How does an antibody grip a surface where lysines, with long hydrocarbon stems and charged tips, lie among nonpolar side chains? That is the problem posed by this site on a plasmid stabilization system protein from Flavobacterium. All structures and outcomes here are computed rather than measured, so real binding may differ.

Target sequence: MRAKVKFALHVKQDIKQATTWYNQAQKGLGTRFFKNIKEEINFIANQPECFQIRYETIHVAVIKIFPYTIHYQFLKSENTIIILGVFHTSIHPEKWTKRL

Starting antibody Fv: VH: QVQLVQSGAEVKKPGSSVKVSCKASGGTISTDDINWVRQAPGQGLEWMGGIDVNLRRINYAQKFQGRVTITADKSTSTAYMELSSLRSEDTAVYYCARADLVISNLGYYFAVWGQGTTVTVSS VL: QSVLTQPPSASGTPGQRVTISCSGSSSDIGKLGLNWYQQLPGTAPKLLIYDNNKRASGVPDRFSGSKSGTSASLAISGLQSEDEADYYCAAEDKSPESYVFGGGIKLTVL

The two are predicted to dock like this:
Amino acid sequence: MRAKVKFALHVKQDIKQATTWYNQAQKGLGTRFFKNIKEEINFIANQPECFQIRYETIHVAVIKIFPYTIHYQFLKSENTIIILGVFHTSIHPEKWTKRL
Amino acid sequence: QVQLVQSGAEVKKPGSSVKVSCKASGGTISTDDINWVRQAPGQGLEWMGGIDVNLRRINYAQKFQGRVTITADKSTSTAYMELSSLRSEDTAVYYCARADLVISNLGYYFAVWGQGTTVTVSS
Amino acid sequence: QSVLTQPPSASGTPGQRVTISCSGSSSDIGKLGLNWYQQLPGTAPKLLIYDNNKRASGVPDRFSGSKSGTSASLAISGLQSEDEADYYCAAEDKSPESYVFGGGIKLTVL
């Protein structure tokens, strides 16, 4: 059963900032990035436990084409995923935990 | 699947308060994203506010800021809306609804609604 | 604050196609998609259309939605007597997570 999806504070900004940056770098690239993010969130919602827990109770999903990861929490008793962050793979791990 | 069941009708005097409950049941339950919408007789729908317990976030419509308090009790799967300083124009049906996120555009919609609670404010 | 405007009423006869309109006051409303709700007399609202043109579960394909710029439409083909209801467009305003409903349109099936 597909999990309900929620975005923590700043996640919409994470996605918007990356999308804007890619579109400025190359026409259409940000649109393609956003499509990949949506596809991965859909996959996570259908299979929330498929990705490893990497820290605390947080799962980390890797985006296939772009150097970004999706950090999420799965609330199994509520069948709900909380997207905590969409981070470039070069971001220092210390910044990940500030979203907790 | 998920159902929202609201408390019964209430008759209140002007200047008093009303507290309406909304209990989630069935399926894999969440009361952490419950919104409140009211409808005065013969009028349209009006969003009042919402609560997300897991994100520790509460939003109120500007019109109701200061008079409405929205809370939730996760242990009983119940959300509450309290409206104070009641006036005759607060006579309405009050609905709770659960918000879901649309991944394709990151927006919200209300797929699950309670049956409504009629609140009548009269002297 | 953004506003969604709907005509107060519309009508049609069984078998007809009718189109119900919704207009936003600025480009900021409906940016994250526009939704449509049906309210049958004496009942709670029910989701019909989400994300401009996607049908909710159990909604017949004779209901369709579209959006262009700040204008949105709900089309009902093969109109039936049970389609007599109030119809609301709704959308999230730009921030913070506030919701706006249109004034509603009463559809009468003659």

Numbering is sequential along each chain. Binder residues are marked heavy or light, and unmarked residues belong to the target. Each trial is compared with the parent, the best design so far.

Trial 1. What do heavy I29A in CDR-H1 and heavy I103P in CDR-H3 do together?

Prediction: The effect is negative, and the parent stays. No reliable pose emerges, so the new contacts are unknown. In the parent, heavy Ile103 rests against Val5 and Lys38, while heavy Ile29 has no stable target contact. Proline may distort one loop, or alanine may weaken the other's internal support.

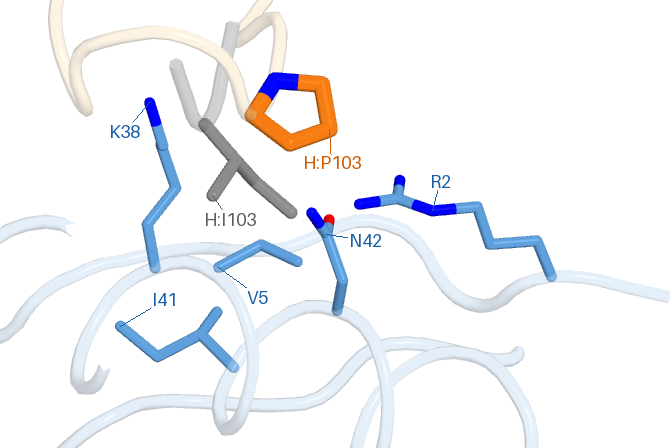
Heavy I103P is shown with the old side chain gray, the new one orange, and target residues including Val5, Lys38 and Asn42 blue. Only one of the repeated predictions is pictured each time, with dashes for its possible hydrogen bonds; a bond that most other predictions lack is treated as absent in the text.

Trial 2. What follows from light L32F in CDR-L1?

Prediction: A large positive effect makes this the new parent. Light Leu32 only grazes Lys12, whereas the phenylalanine lies against Lys12, Gln13 and Lys16 on a target helix. The broad ring probably covers their hydrocarbon stems better than leucine can. Elsewhere, light Lys31 gains a backbone hydrogen bond to Lys16, and heavy Arg98 no longer sits near the like charge of Lys4.

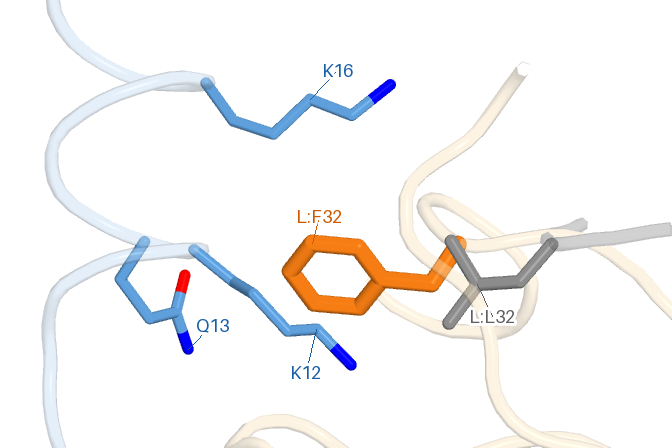
Light L32F is shown with target Lys12, Gln13 and Lys16.

Trial 3. How does the design respond to light K31F in CDR-L1 with light P96T in CDR-L3?

Prediction: The effect is neutral, so neither is kept. Light position 31 trades its backbone hydrogen bond for packing against Lys16, Thr19 and Phe34, while light position 96 loses its contact with Gln13. Gains and losses may cancel.

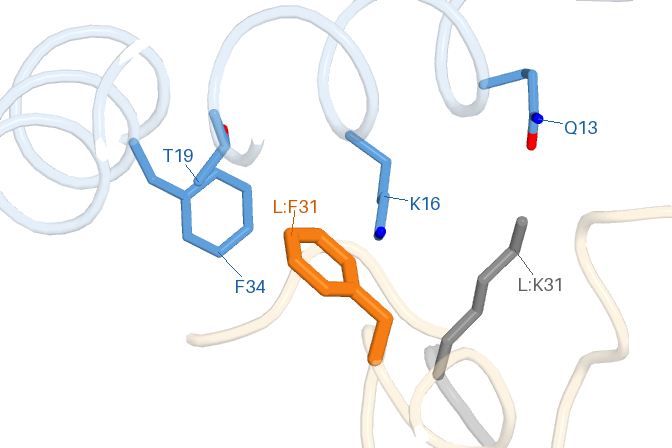
Light K31F appears beside target Gln13, Lys16, Thr19 and Phe34.

Trial 4. What if the neighbouring mutations light K31P and F32M are combined?

Prediction: The effect is strongly negative, and both are dropped. Methionine still reaches Lys12 and Lys16 but misses Gln13, and proline gives up the backbone hydrogen bond to Lys16. Heavy Arg98 again approaches Lys4. Losing the flat ring, constraining the loop, or both could be responsible.

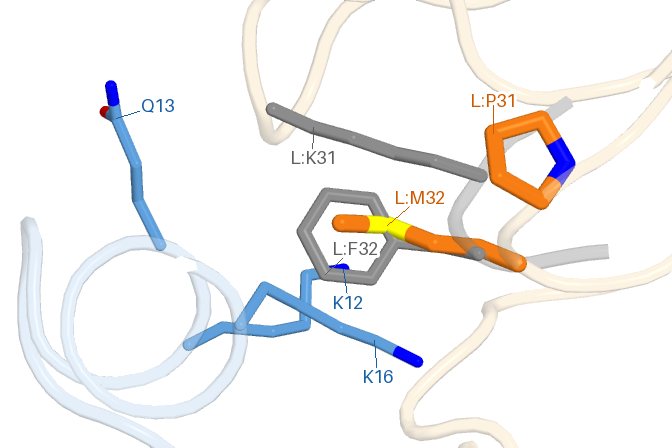
Light F32M and K31P are drawn with target Lys12, Gln13 and Lys16.

Trial 5. What comes of heavy L106I in CDR-H3 with light E92D in CDR-L3?

Prediction: This pair has a large negative effect and is set aside. In the parent, heavy Leu106 nestles among Phe7, Lys12, Ile15 and Phe34, and light Glu92 forms a salt bridge with Lys12. The variant cannot be placed with confidence, so any explanation is tentative. Isoleucine branches nearer the backbone and may fit poorly, while the shorter aspartate may fall short of the lysine.

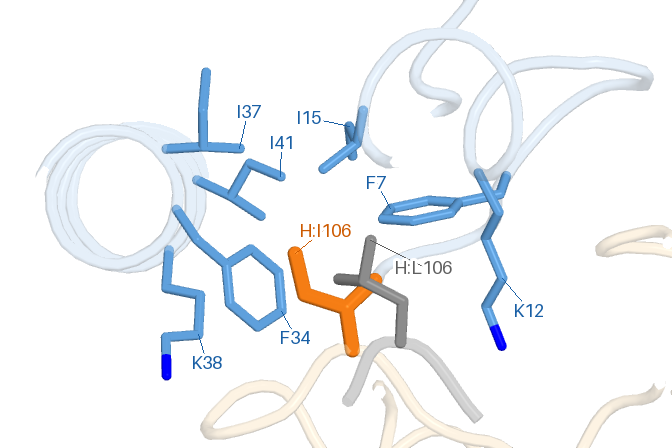
Heavy L106I is shown among target residues including Phe7, Lys12, Ile15 and Phe34.

Trial 6. How do heavy N54L in CDR-H2 and light K94V in CDR-L3 fare?

Prediction: The effect is positive, and both enter the parent. Heavy position 54 gives up a hydrogen bond to Glu78, keeps Leu75, and adds packing against Lys6 and Thr80 on the target's strands. Light position 94 exchanges a backbone hydrogen bond to Gln13 for packing along Lys12, Gln13 and Lys16. The salt bridge from heavy Lys74 to Glu78 is lost. Added nonpolar contact may help, as may removing a positive charge near target lysines, but neither mutation is tested alone.

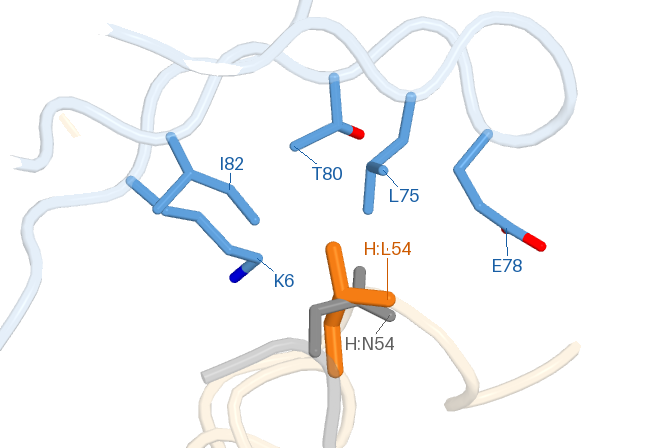
Heavy N54L appears with target Lys6, Leu75, Glu78, Thr80 and Ile82.

Trial 7. What do light K31F and P96T do in this parent?

Prediction: Here the effect is positive, and the pair is carried forward. Light Lys31 only brushes Thr20 and Phe34, and its replacement settles against Lys16, Thr19 and Phe34. Light Thr96 just reaches Gln13, to which light Val94 and Ser95 gain backbone hydrogen bonds. Unlike in trial 3, the outgoing residues have no firm contacts to surrender, which may explain why the same mutations now pay off.

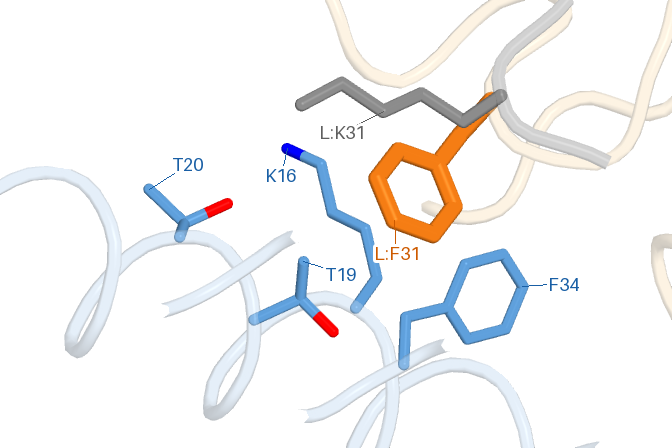
Light K31F is drawn with target Lys16, Thr19, Thr20 and Phe34.

Trial 8. What happens with heavy D32T in CDR-H1 and heavy I103L?

Prediction: There is little change, and the parent stands. Threonine forfeits the salt bridge from heavy Asp32 to Lys4, while heavy position 103 shifts from Asn42 to Arg2 and Val5. Either the new packing offsets the lost bridge, or neither matters much.

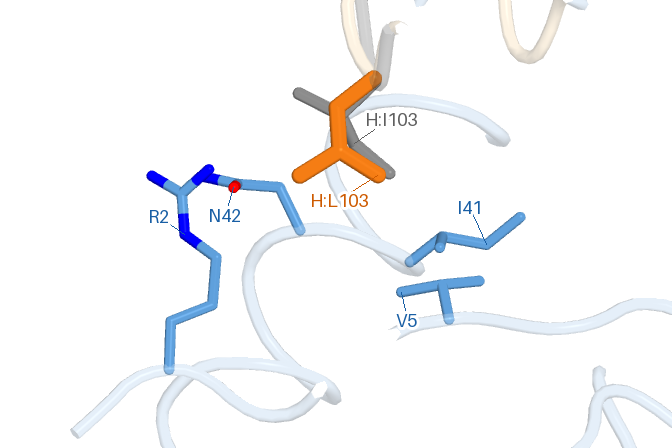
Heavy I103L is shown near target Arg2, Val5, Ile41 and Asn42.

Trial 9. What is the effect of heavy R57Q in CDR-H2?

Prediction: It is neutral, and the mutation is not retained. Glutamine preserves arginine's hydrogen bond to the Phe7 backbone, adds one to the Leu9 backbone, and leans on Ala8 and Leu9. Heavy Asp32 meanwhile loses its bridge to Lys4. A richer set of local contacts need not improve the whole design.

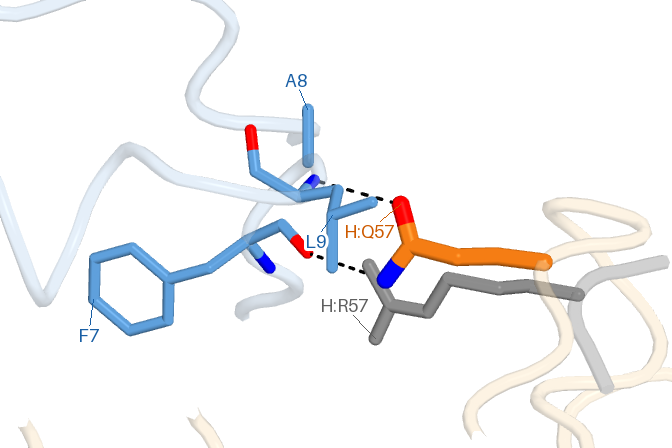
Heavy R57Q appears beside target Phe7, Ala8 and Leu9.

Trial 10. How does light E97S in CDR-L3 compare with the parent?

Prediction: The two are about level, so the parent remains. Light Glu97 touches Leu9 and Gln13 and hydrogen-bonds to the His10 backbone, and serine maintains none of this. These contacts apparently bring little net benefit, perhaps because stripping water from a carboxylate is costly.

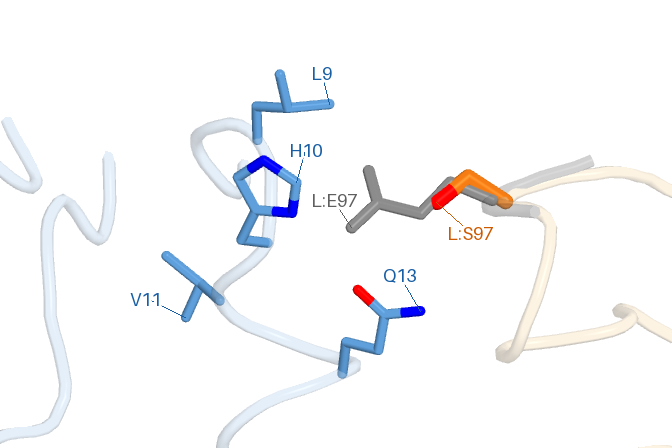
Light E97S is drawn with target Leu9, His10, Val11 and Gln13.

Trial 11. What results from heavy G107L in CDR-H3 with light E92F?

Prediction: A negative effect leaves the parent in place. Phenylalanine contacts Lys12 but cannot replace glutamate's salt bridge, and heavy Leu107 loses even glycine's faint touch on that lysine. Hydrogen bonds from light Ser27 to Lys16 and light Ser95 to Gln13 also disappear. Together with trial 5, this suggests that Lys12 favors a well-placed negative charge, although the heavy mutation could be responsible in either case.

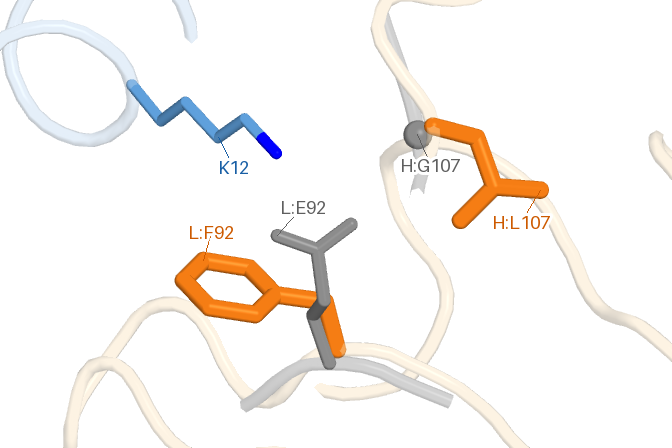
Light E92F and heavy G107L are shown with target Lys12.

Trial 12. What about light S27E in CDR-L1 with light S95L in CDR-L3?

Prediction: The effect is negligible, and neither is adopted. Glutamate loses serine's hydrogen bond to Lys16 and forms no salt bridge in return. Light Leu95 keeps the bond to Gln13, as is plausible for an interaction made through the backbone.

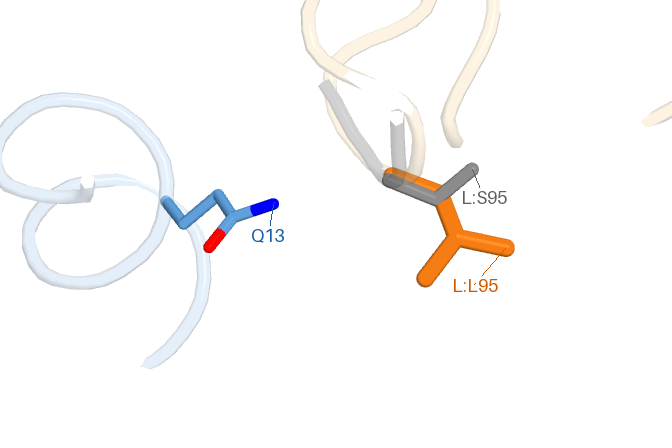
Light S95L appears next to target Gln13.

Trial 13. What does heavy Y108N do in CDR-H3?

Prediction: The result is essentially unchanged, and tyrosine stays. Its ring only skims Val5, Lys6, Phe7 and Lys12, and asparagine retains a glancing contact with Lys12. An aromatic residue so loosely engaged seems to contribute little.

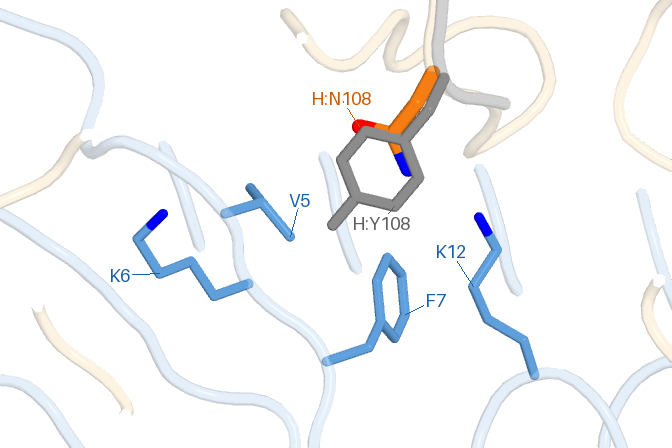
Heavy Y108N is drawn with target Val5, Lys6, Phe7 and Lys12.

Trial 14. How does heavy L54E behave alongside heavy N105L in CDR-H3?

Prediction: Their effect is negative, so both are discarded. Heavy Glu54 forms salt bridges with Lys4 and Lys6, but it abandons Leu75 and Thr80 and sits near the like charge of Glu78. Heavy position 105 moves from the fringes of Phe34 and Lys38 onto Asn42, and heavy Thr31 loses packing and a backbone bond with Lys4. Repulsion and lost packing may outweigh the new bridges, though N105L could share the blame.

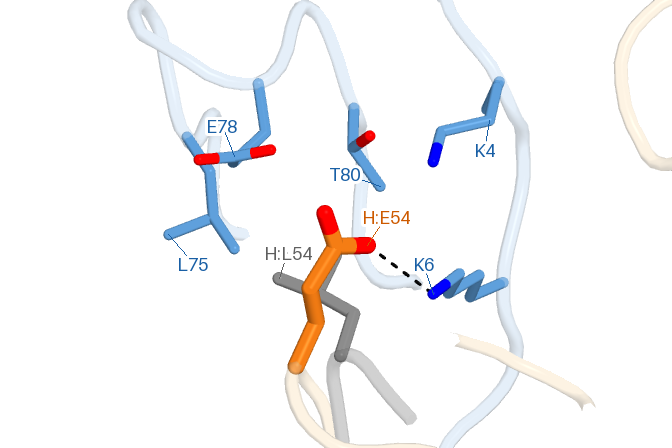
Heavy L54E is shown with target Lys4, Lys6, Leu75, Glu78 and Thr80.

Trial 15. What happens when heavy R57E reverses a charge?

Prediction: The effect is neutral, and the parent is kept. In place of arginine's bond to the Phe7 backbone, glutamate bonds to the Leu9 backbone and rests on Ala8 and Leu9. Since arginine, glutamine and glutamate fare alike, charge appears unimportant here.

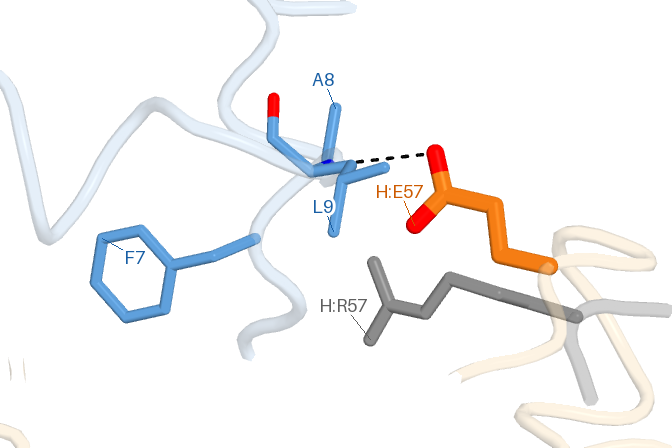
Heavy R57E appears with target Phe7, Ala8 and Leu9.

Trial 16. What follows from heavy L54I?

Prediction: No appreciable effect appears, and leucine stays. Isoleucine holds on to Lys6 and Thr80 but not Leu75 or Glu78, while light Val94 gains contact with Lys12. Nonpolar character may matter more than exact shape at heavy position 54.

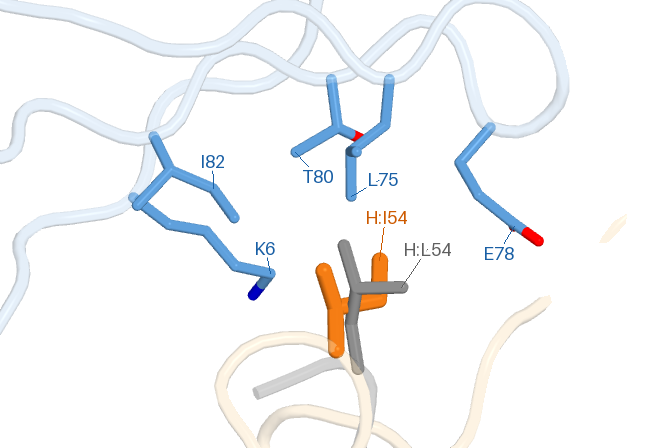
Heavy L54I is drawn with target Lys6, Leu75, Glu78, Thr80 and Ile82.

The best design overall comes from trial 7 and carries heavy N54L with light K31F, L32F, K94V and P96T. Relative to the start, the predicted effect is strongly positive, and the interface is modelled with confidence.

Final design: VH: QVQLVQSGAEVKKPGSSVKVSCKASGGTISTDDINWVRQAPGQGLEWMGGIDVLLRRINYAQKFQGRVTITADKSTSTAYMELSSLRSEDTAVYYCARADLVISNLGYYFAVWGQGTTVTVSS VL: QSVLTQPPSASGTPGQRVTISCSGSSSDIGFFGLNWYQQLPGTAPKLLIYDNNKRASGVPDRFSGSKSGTSASLAISGLQSEDEADYYCAAEDVSTESYVFGGGIKLTVL

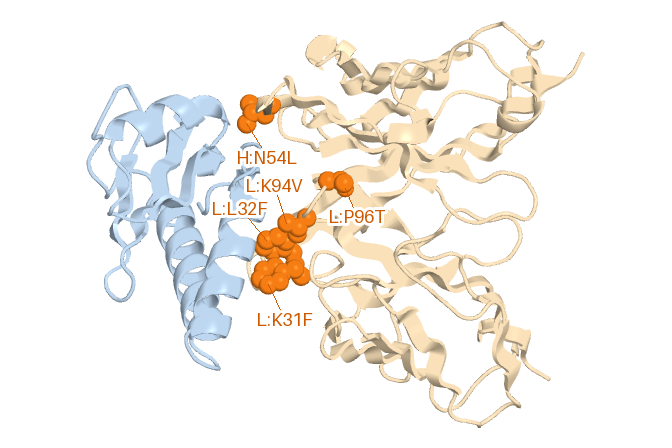
The whole final complex is shown with the target pale blue, the binder pale orange, and side chains that differ from the start as orange spheres.

The predictions favor a binder that covers the stems of the target's lysines while pairing selected tips with acids. Along the helix bearing Lys12, Gln13 and Lys16, the clearest preference is phenylalanine at light 32. Phenylalanine at light 31 and valine at light 94 extend that cover, though each is supported only as part of a pair, and the benefit of the pair containing light Phe31 depends on the parent.

On the strands, the models favor leucine or isoleucine at heavy 54, near the salt bridge from heavy Asp52 to Lys6 and the packing of heavy Leu55 and Leu101, all three untested. They also favor keeping heavy Leu106 against Phe7 and Phe34, and light Glu92 paired with Lys12. Heavy 57, heavy 108 and light 97 tolerate the replacements tried.

The changes to avoid, all inferred from paired mutations, are prolines at heavy 103 or light 31, loss of the ring at light 32, an acid at heavy 54 beside Glu78, and even conservative replacement of heavy Leu106 and light Glu92 together.